User: How does this antibody Fv sit on its target, a bacterial PH domain-containing protein?

Target: MSKQSRFLCIGGFLNGSAVKDQGDSFICVENGKQVSYHKKEIFHQDSWHQDYYVCETTTEQQARNWVYDIRTD

Starting design: VH: EVQLVESGAEVKKPGSSVKVSCKASGYTFRKYNIHWVRQAPGQGLEWMGGIIPFFGITYYAQKFQGRVTITADESTSTAYMELSSLRSEDTAVYYCARSKIEEFIEMGVWGQGTTVTVSS VL: QSALTQPASVSGSLGQSVTISCTGTSSDFLVTDLFSWYQQHPGKAPNLMIYEDKRASGVSNRFSGSKSGNTASLTISGLQAEDEADYYCSSEAAPLTLVFGGGTKLTVL

Here is the predicted structure of the unmutated complex.
């Protein structure tokens, strides 16, 4: 049970990249457009405390589906 | 069981293009990254870019931006890398490699490599 | 700036230990400082040895990885002849952008 130091980004142009702890949310700018990422706790079988950064344009259901698909293989 | 099998060697003239294929088997193709890495004779490994088929997102090393196009066909579980405006410096072995989406730098499965020779 | 620096060559005697270093930069505030290590024998595809500080499946416990600041280290103990190969580190230099070190040729004496 260790403090999470690496957070996978879901959606947007940071999708698939792991970032350091940015707090509850952060803003990323690409091509002059601002996109926010918000820290969300997503359940998976092996951990109750796994957090992800979910893009503002990604629904909670899409993020859950993505995590589920990645973890069940 | 998990395998990446690349297309055969190619000999190309300067100014032309080459398209290398990477056929995946033994896993759910859309759920993993495919990277392209090349190695010129006697030189080190050079990352070119990759694709996340699940999201349909491609990413390229700055050096190759504008010359490389990476695509995937989920129906055949095949990734492609096309390099245009070939030069002699592009003579290399081209590898595809797989990583988990959440572990971007963990390239645990590699193709056998495709030799591309660019000569006049 | 986003380059990874490795020594060009390292040597060690059979049964000894060697350490190969890989130094990056700390300029990217978003990207984690994760490293991976690959072994490549002549004419073969690279083979993943270490991801962070974990050995890849099937890799001998003679191989271990560590990190201190911006320097990752691959340590090979009990050197054997088959360890003679090229070794590459890799890291995420920017979001969704990989880089390899220049490679280190390990010679076993």
């Amino acid at each position: 049970m260790s403090k999470q130091s690496r957070f996978l980004c879901i959606g947007g142009f940071l999708n698939g990249s792991a970032v350091k702890d940015q707090g509850d949310s952060f803003i990323c700018v690409e091509n002059g457009k601002q996109v926010s990422y918000h820290k969300k706790e997503i359940f998976h079988q092996d951990s109750w405390h796994q957090d992800y950064y979910v893009c503002e344009t990604t629904t909670e259901q899409q993020a859950r589906n993505w995590v589920y698909d990645i973890r069940t293989d | 069981e998990v395998q990446l099998v690349e297309s055969g060697a190619e000999v190309k003239k300067p100014g032309s293009s080459v398209k290398v294929s990477c056929k995946a088997s033994g896993y759910t193709f859309r759920k993993y990254n495919i990277h392209w890495v090349r190695q010129a004779p006697g030189q080190g490994l050079e990352w070119m870019g990759g694709i996340i088929p699940f999201f349909g997102i491609t990413y390229y090393a700055q050096k190759f931006q504008g010359r490389v196009t990476i695509t995937a066909d989920e129906s055949t579980s095949t990734a492609y890398m096309e390099l245009s405006s070939l030069r002699s410096e592009d003579t290399a072995v081209y590898y595809c490699a797989r990583s988990k989406i959440e572990e971007f730098i963990e390239m645990g499965v590699w193709g056998q490599g495709t030799t591309v020779t660019v000569s006049s | 700036q986003s380059a990874l620096t490795q020594p060009a060559s390292v040597s060690g005697s059979l049964g000894q230990s060697v350490t190969i270093s890989c130094t990056g930069t700390s300029s990217d505030f978003l990207v984690t400082d994760l490293f991976s290590w690959y072994q490549q024998h002549p004419g073969k595809a690279p083979n993943l040895m270490i991801y962070e500080d974990k050995r890849a499946s099937g890799v001998s416990n003679r191989f271990s990885g560590s990190k201190s600041g911006n320097t990752a280290s691959l340590t090979i103990s009990g050197l054997q002849a088959e360890d003679e190969a090229d070794y590459y580190c890799s890291s995420e230099a920017a979001p969704l952008t990989l880089v390899f070190g220049g490679g280190t040729k390990l010679t076993v004496l």

Advisor: All structures and binding changes here are computed, not measured in a lab. Numbering runs sequentially along each chain.

Heavy-chain Phe54 and Phe55 cover target helix residues Trp66, Asp69 and Ile70, while heavy-chain Glu102 and Glu103 form salt bridges with target Arg71 and Arg6, respectively. Light-chain Leu30 rests against target Val19 and Gln22 and shares a backbone hydrogen bond with target Lys20.

User: Label heavy-chain F55L with light-chain L30I/T32V/P95Y as gain, loss or neutral for binding.

Advisor: A predicted loss, so the start remains the working design. The original residues reach target Asn15, Trp66, Val19 and Leu14, among others. The variant has no reliable pose, so contacts cannot explain the decline.

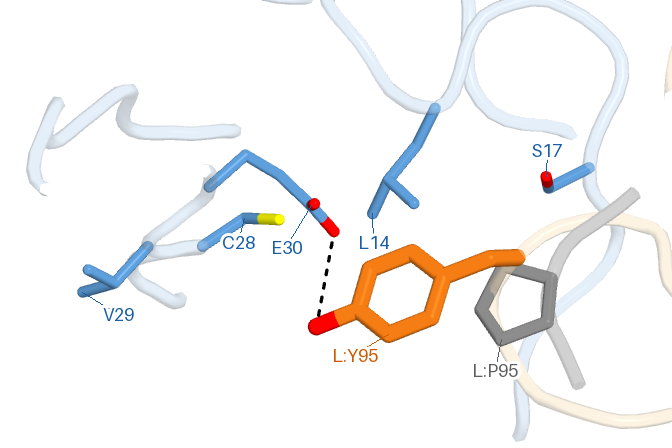
Light-chain P95Y near target Leu14 and Ser17, with the old side chain gray, the new orange and target residues blue. Each close-up shows one of several predicted models, with close polar atoms joined by dashes; the description keeps to bonds found in a majority of the models.

User: What happens to binding with heavy-chain I57T?

Advisor: It improves in the model, and this becomes the working design. In CDR-H2, isoleucine lies against target Asn15, whereas threonine only grazes it. A smaller, polar side chain may suit that polar neighbor better.

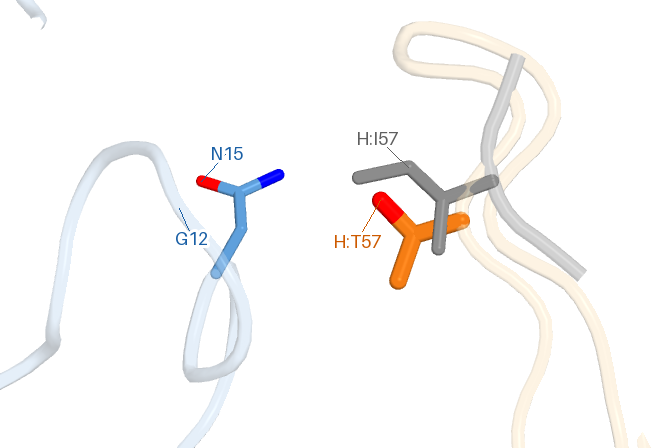
Heavy-chain I57T beside target Gly12 and Asn15.

User: Does heavy-chain Y32F/E102D with light-chain L30P/E52Q hurt binding?

Advisor: Yes, predicted binding suffers badly, and no dependable pose emerges. Shortening heavy-chain Glu102 could strain its salt bridge to target Arg71, and neutralizing light-chain Glu52 removes a charge partner for target Arg6. Proline could disturb light-chain Leu30's backbone bond. No single edit can be blamed.

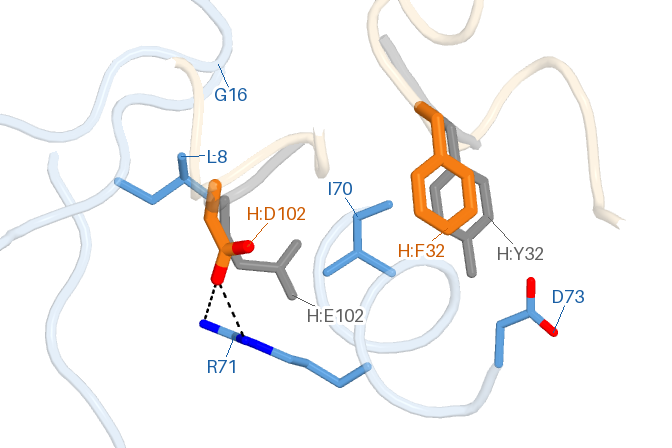
Heavy-chain Y32F/E102D with target Leu8, Ile70 and Arg71.

User: Does heavy-chain F55L gain or lose affinity against the working design?

Advisor: It gains predicted affinity and is carried forward. Leucine touches target Asn15 and Trp66 just as phenylalanine does, perhaps fitting more comfortably than a rigid ring. Its earlier appearance in a losing combination shows how grouped edits can hide a useful one.

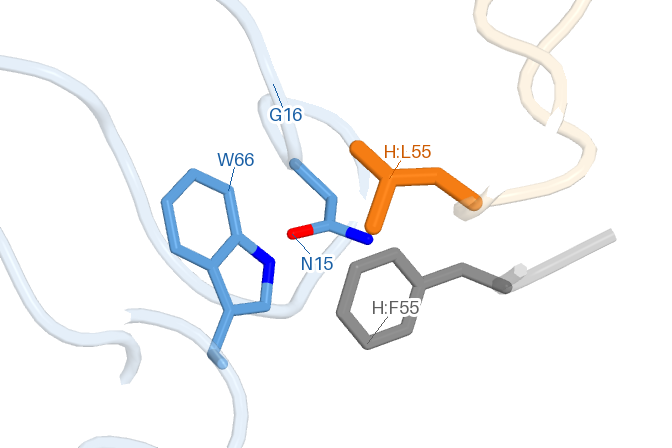
Heavy-chain F55L beside target Asn15 and Trp66.

User: Should we expect heavy-chain I101F to improve the binder?

Advisor: No, expect a decline. This CDR-H3 isoleucine contacts target Leu8 and Ile70. Phenylalanine adds target Gly16 and Trp66, but heavy-chain Phe54 loses its contact with that tryptophan, suggesting the rings compete for space.

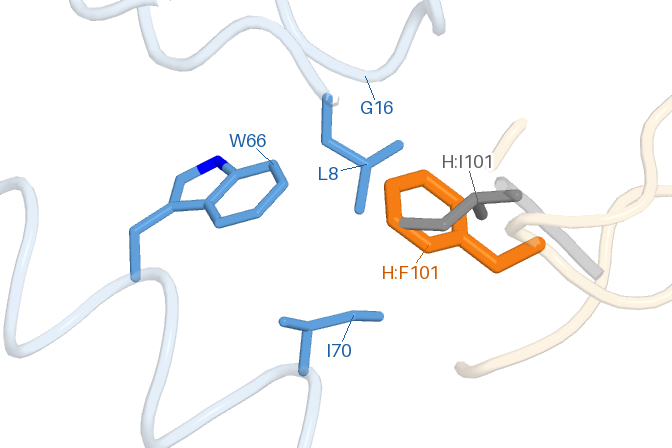
Heavy-chain I101F among target Leu8, Gly16, Trp66 and Ile70.

User: Does heavy-chain R30K tighten or loosen the modelled complex?

Advisor: Neither; it is about unchanged, so arginine stays. It only brushes target Asp69, and lysine makes no lasting contact, suggesting this CDR-H1 position contributes little.

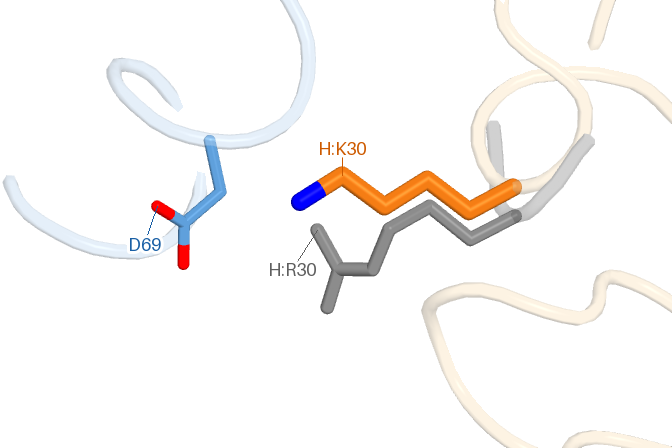
Heavy-chain R30K near target Asp69.

User: Is light-chain F29Y a gain, a loss or neutral?

Advisor: Neutral in the prediction, and not kept. The hydrogen bond to target Gln22 survives, as it uses the CDR-L1 backbone. Tyrosine adds packing there, while light-chain Thr32 loses touch with target Lys20.

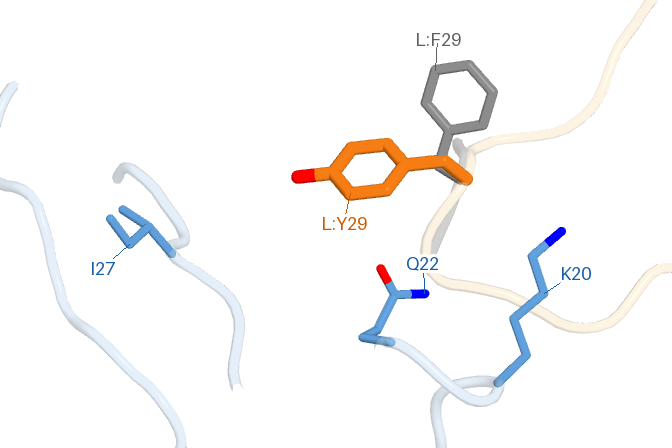
Light-chain F29Y near target Lys20 and Gln22.

User: What happens if we go with light-chain T32Y?

Advisor: Predicted binding gets much weaker. Threonine nestles against target Arg6 and Lys20, whereas tyrosine finds no stable contact, and the loop's backbone bonds to target Lys20 and Gln22 disappear. Despite new contacts nearby, the bulky ring seems to dislodge CDR-L1.

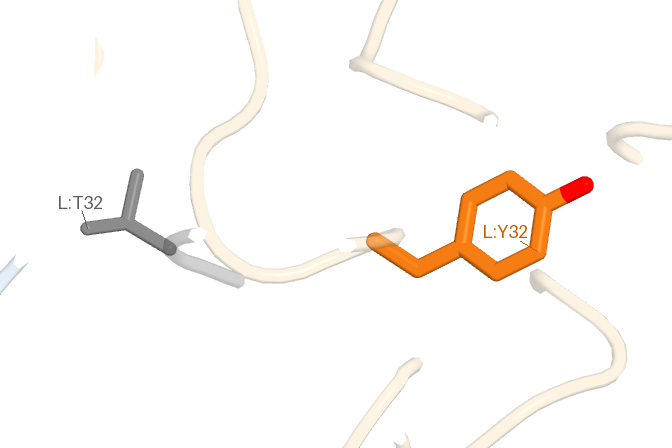
Light-chain T32Y, with the old binder overlaid on the new pose and no target residue close enough to draw.

User: Does heavy-chain F54I/G108D with light-chain F29P/T32E hurt binding?

Advisor: No, it is predicted to help, and all four edits join the working design. Light-chain Glu32 keeps threonine's packing and adds a salt bridge to target Arg6. Heavy-chain Ile54 trades target Trp66 for Ile70, which heavy-chain Leu55 now also reaches. Light-chain Pro29 gives up the bond to target Gln22, and heavy-chain position 108 has no consistent contact either way. The charge pairing is a plausible contributor, but no edit is isolated.

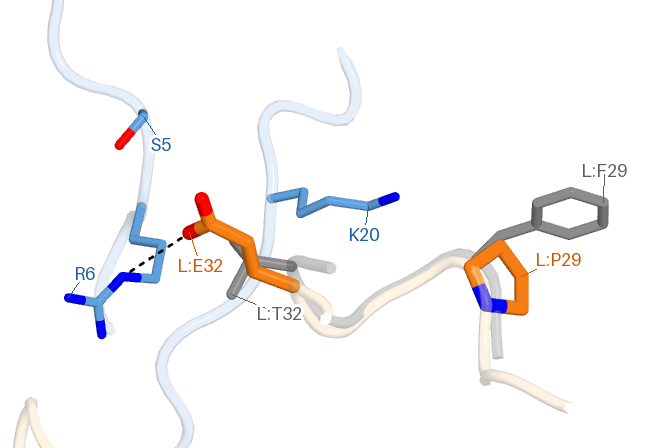
Light-chain F29P/T32E near target Ser5, Arg6 and Lys20.

User: Does heavy-chain T57W gain or lose affinity?

Advisor: It loses predicted affinity. In the working design, threonine now hydrogen-bonds to target Asn15's backbone. Tryptophan keeps such a bond and spreads onto target Gly12 and Phe13, but heavy-chain Leu55 comes away from target Asn15, possibly through crowding.

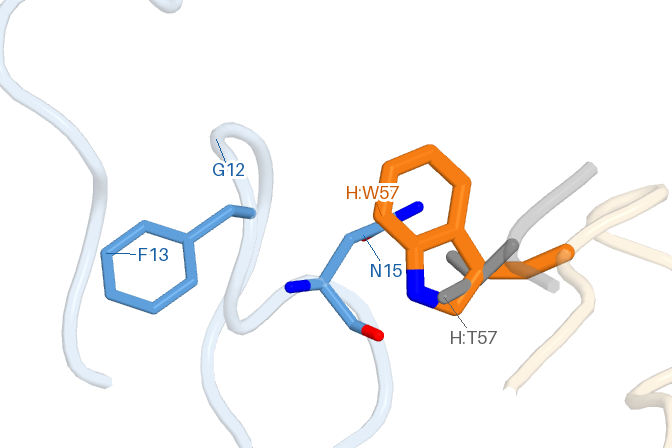
Heavy-chain T57W beside target Gly12, Phe13 and Asn15.

User: If we introduce light-chain L96I, should the binder improve?

Advisor: No, a decline is expected. Both side chains meet target Ser17 from CDR-L3, but heavy-chain Thr57 loses its bond to target Asn15. Branching nearer the backbone may shift the neighboring loops.

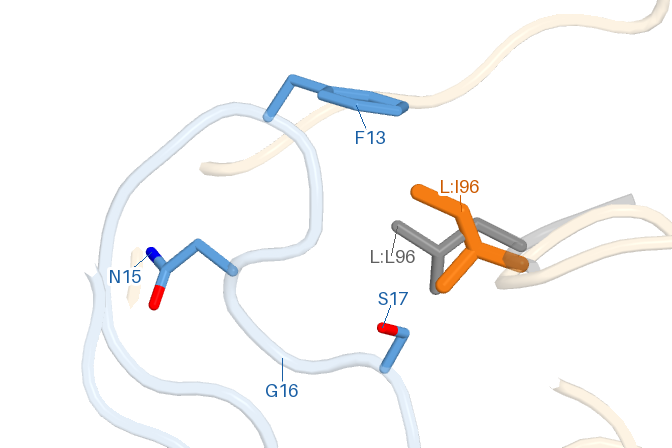
Light-chain L96I near target Asn15 and Ser17.

User: Does heavy-chain T57N tighten or loosen the complex?

Advisor: Neither, in the model, so threonine stays. Asparagine, also small and polar, preserves the bond to target Asn15's backbone, although heavy-chain Ile54 slips off target Ile70.

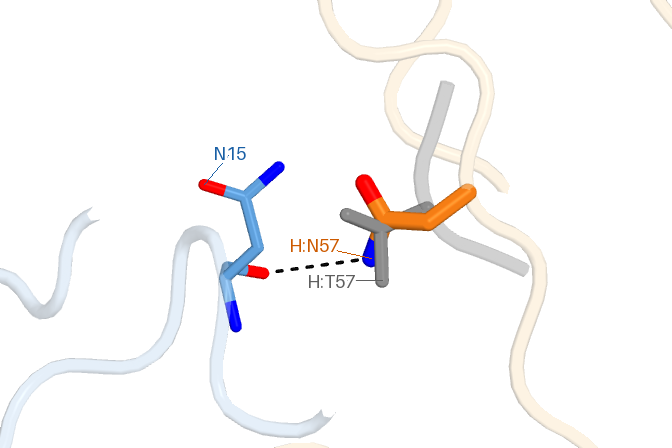
Heavy-chain T57N beside target Asn15.

User: Label heavy-chain K31V as gain, loss or neutral.

Advisor: Neutral by prediction, so lysine stays. Its hydrogen bond to target Thr72's backbone passes to heavy-chain Arg30, while valine takes over heavy-chain Ile54's contact with target Ile70. These exchanges may cancel out.

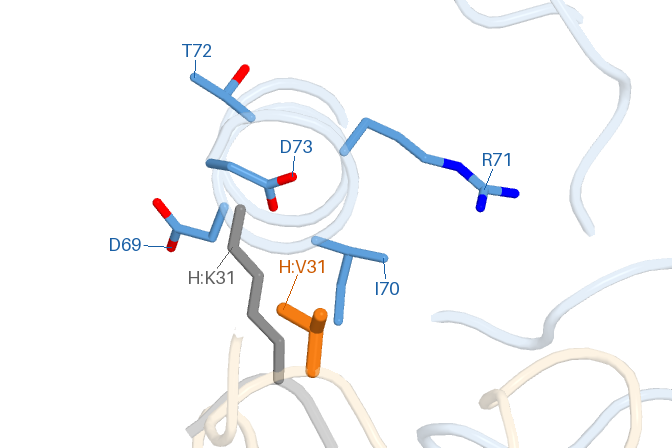
Heavy-chain K31V near target Ile70 and Thr72.

User: What happens to binding with light-chain L30D?

Advisor: It weakens sharply in the model. Leucine covers target Val19, Gln22 and Phe26, whereas aspartate touches only target Lys20 and loses the backbone bond there. Several contacts with target Arg6 also vanish. A charge probably suits this largely hydrophobic patch poorly.

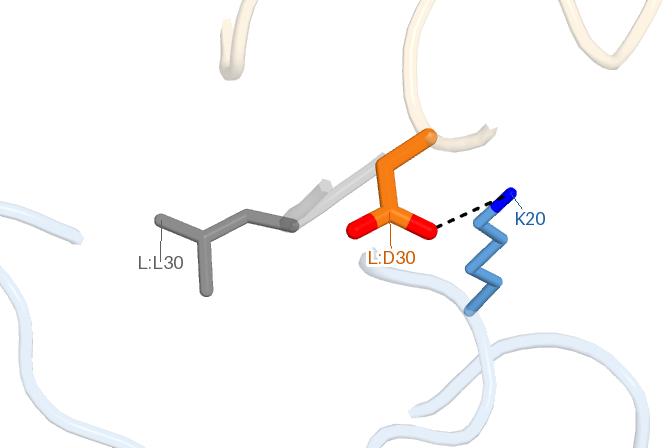
Light-chain L30D near target Lys20, with the old binder overlaid on the new pose.

User: Does heavy-chain L55G/E102R with light-chain L34I/P95L hurt binding?

Advisor: Yes, severely, according to the prediction. Heavy-chain Gly55 has no side chain to cover target Asn15, Trp66 and Ile70. Heavy-chain Arg102 bonds to target Gln50 and Tyr52 but forfeits the salt bridge to target Arg71. Light-chain Ile34 still meets target Arg6, and light-chain Leu95 broadens its packing. The heavy-chain losses look likelier causes, though the effects are not separated.

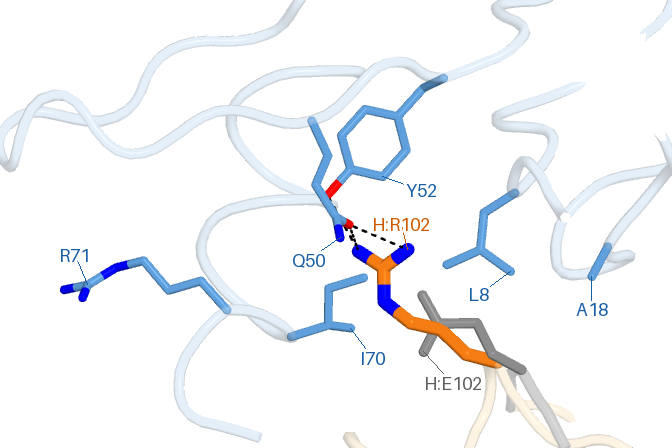
Heavy-chain E102R among target Gln50, Tyr52 and Arg71.

User: Does heavy-chain I54A/L55H with light-chain L30Y/E32Q gain or lose affinity?

Advisor: It loses a great deal of predicted affinity. Heavy-chain Ala54 no longer reaches the target helix, and heavy-chain His55 retains only target Trp66. Light-chain Gln32 cannot form the salt bridge to target Arg6. Light-chain Tyr30 adds contacts with target Ile27 and Cys28, but whether it helps or harms here is unresolved.

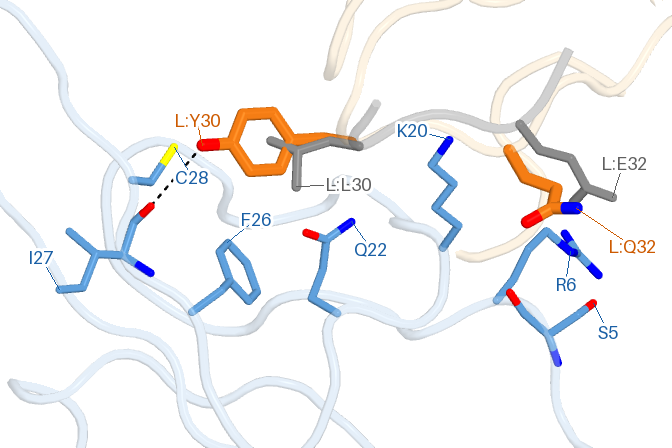
Light-chain L30Y/E32Q with target Arg6, Phe26, Ile27 and Cys28.

User: Should we expect improvement from light-chain L96D?

Advisor: No, expect weaker binding. Aspartate stays against target Ser17 and adds a hydrogen bond, but heavy-chain Thr57 loses its bond to target Asn15, and light-chain Glu32 its packing on target Arg6. As with isoleucine, the loss suggests that leucine's shape helps position its neighbors.

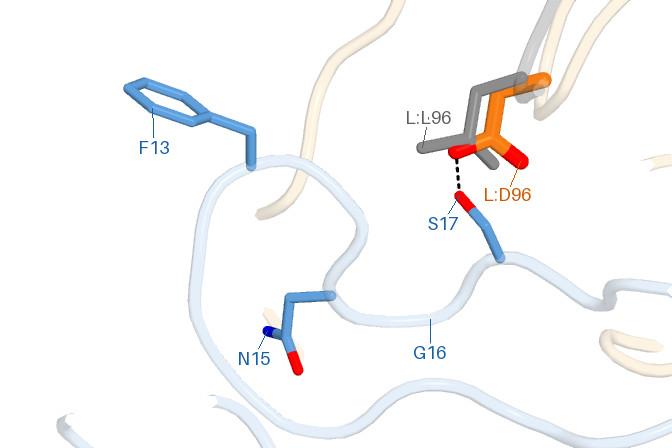
Light-chain L96D near target Asn15 and Ser17.

User: Does heavy-chain R30T/L55Y/I101L with light-chain L96K tighten or loosen the complex?

Advisor: It loosens the modelled complex. Heavy-chain Tyr55 leaves target Asn15 and bonds to target Asp69, heavy-chain Leu101 moves from target Leu8 to Ile70, and heavy-chain Thr30 finds no regular partner. Light-chain Lys96 takes over heavy-chain Thr57's bond to target Asn15. Which rearrangement matters is unclear.

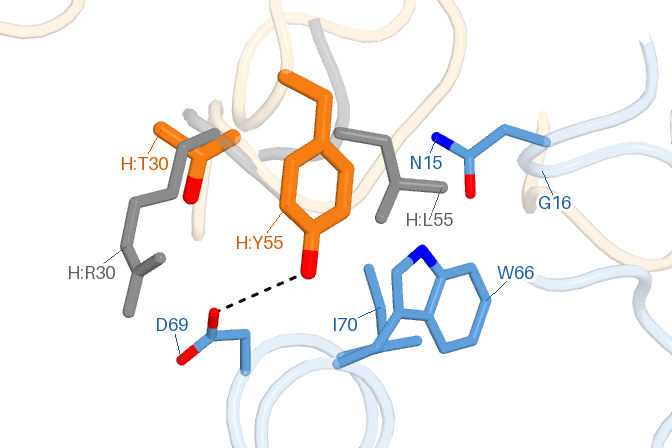
Heavy-chain R30T/L55Y with target Asn15, Trp66 and Asp69.

User: Which design ranks highest, and what does this target want from a binder?

Advisor: The best carries heavy-chain F54I/L55/I57T/G108D, where L55 comes from the F55L edit, and light-chain F29P/T32E. It is predicted to bind far better than the start, with a confidently modelled interface.

Its sequence: VH: EVQLVESGAEVKKPGSSVKVSCKASGYTFRKYNIHWVRQAPGQGLEWMGGIIPILGTTYYAQKFQGRVTITADESTSTAYMELSSLRSEDTAVYYCARSKIEEFIEMDVWGQGTTVTVSS VL: QSALTQPASVSGSLGQSVTISCTGTSSDPLVEDLFSWYQQHPGKAPNLMIYEDKRASGVSNRFSGSKSGNTASLTISGLQAEDEADYYCSSEAAPLTLVFGGGTKLTVL

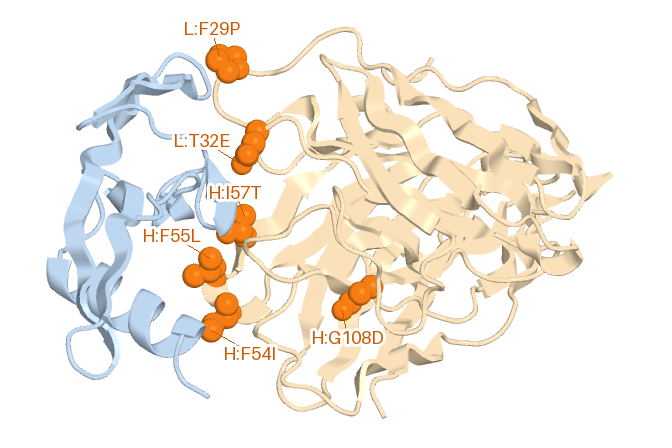
The whole final complex, with the target pale blue, the binder pale orange and side chains that differ from the start as orange spheres.

The predictions favor medium-sized aliphatic side chains: heavy-chain Ile54 and Leu55 against the target helix, heavy-chain Ile101 on target Leu8, light-chain Leu30 on target Val19 and Phe26, and light-chain Leu96 on target Ser17. They also favor acids facing the target's arginines, with heavy-chain Glu102 at Arg71 and both heavy-chain Glu103 and light-chain Glu32 at Arg6, though that evidence comes from contacts and grouped edits. Heavy-chain position 57 does best small and polar, beside target Asn15.

They argue against aspartate at light-chain 30 or 96, isoleucine at light-chain 96, and large rings at heavy-chain 55, 57 or 101 or light-chain 32. Added contacts tend not to pay when neighboring residues lose theirs.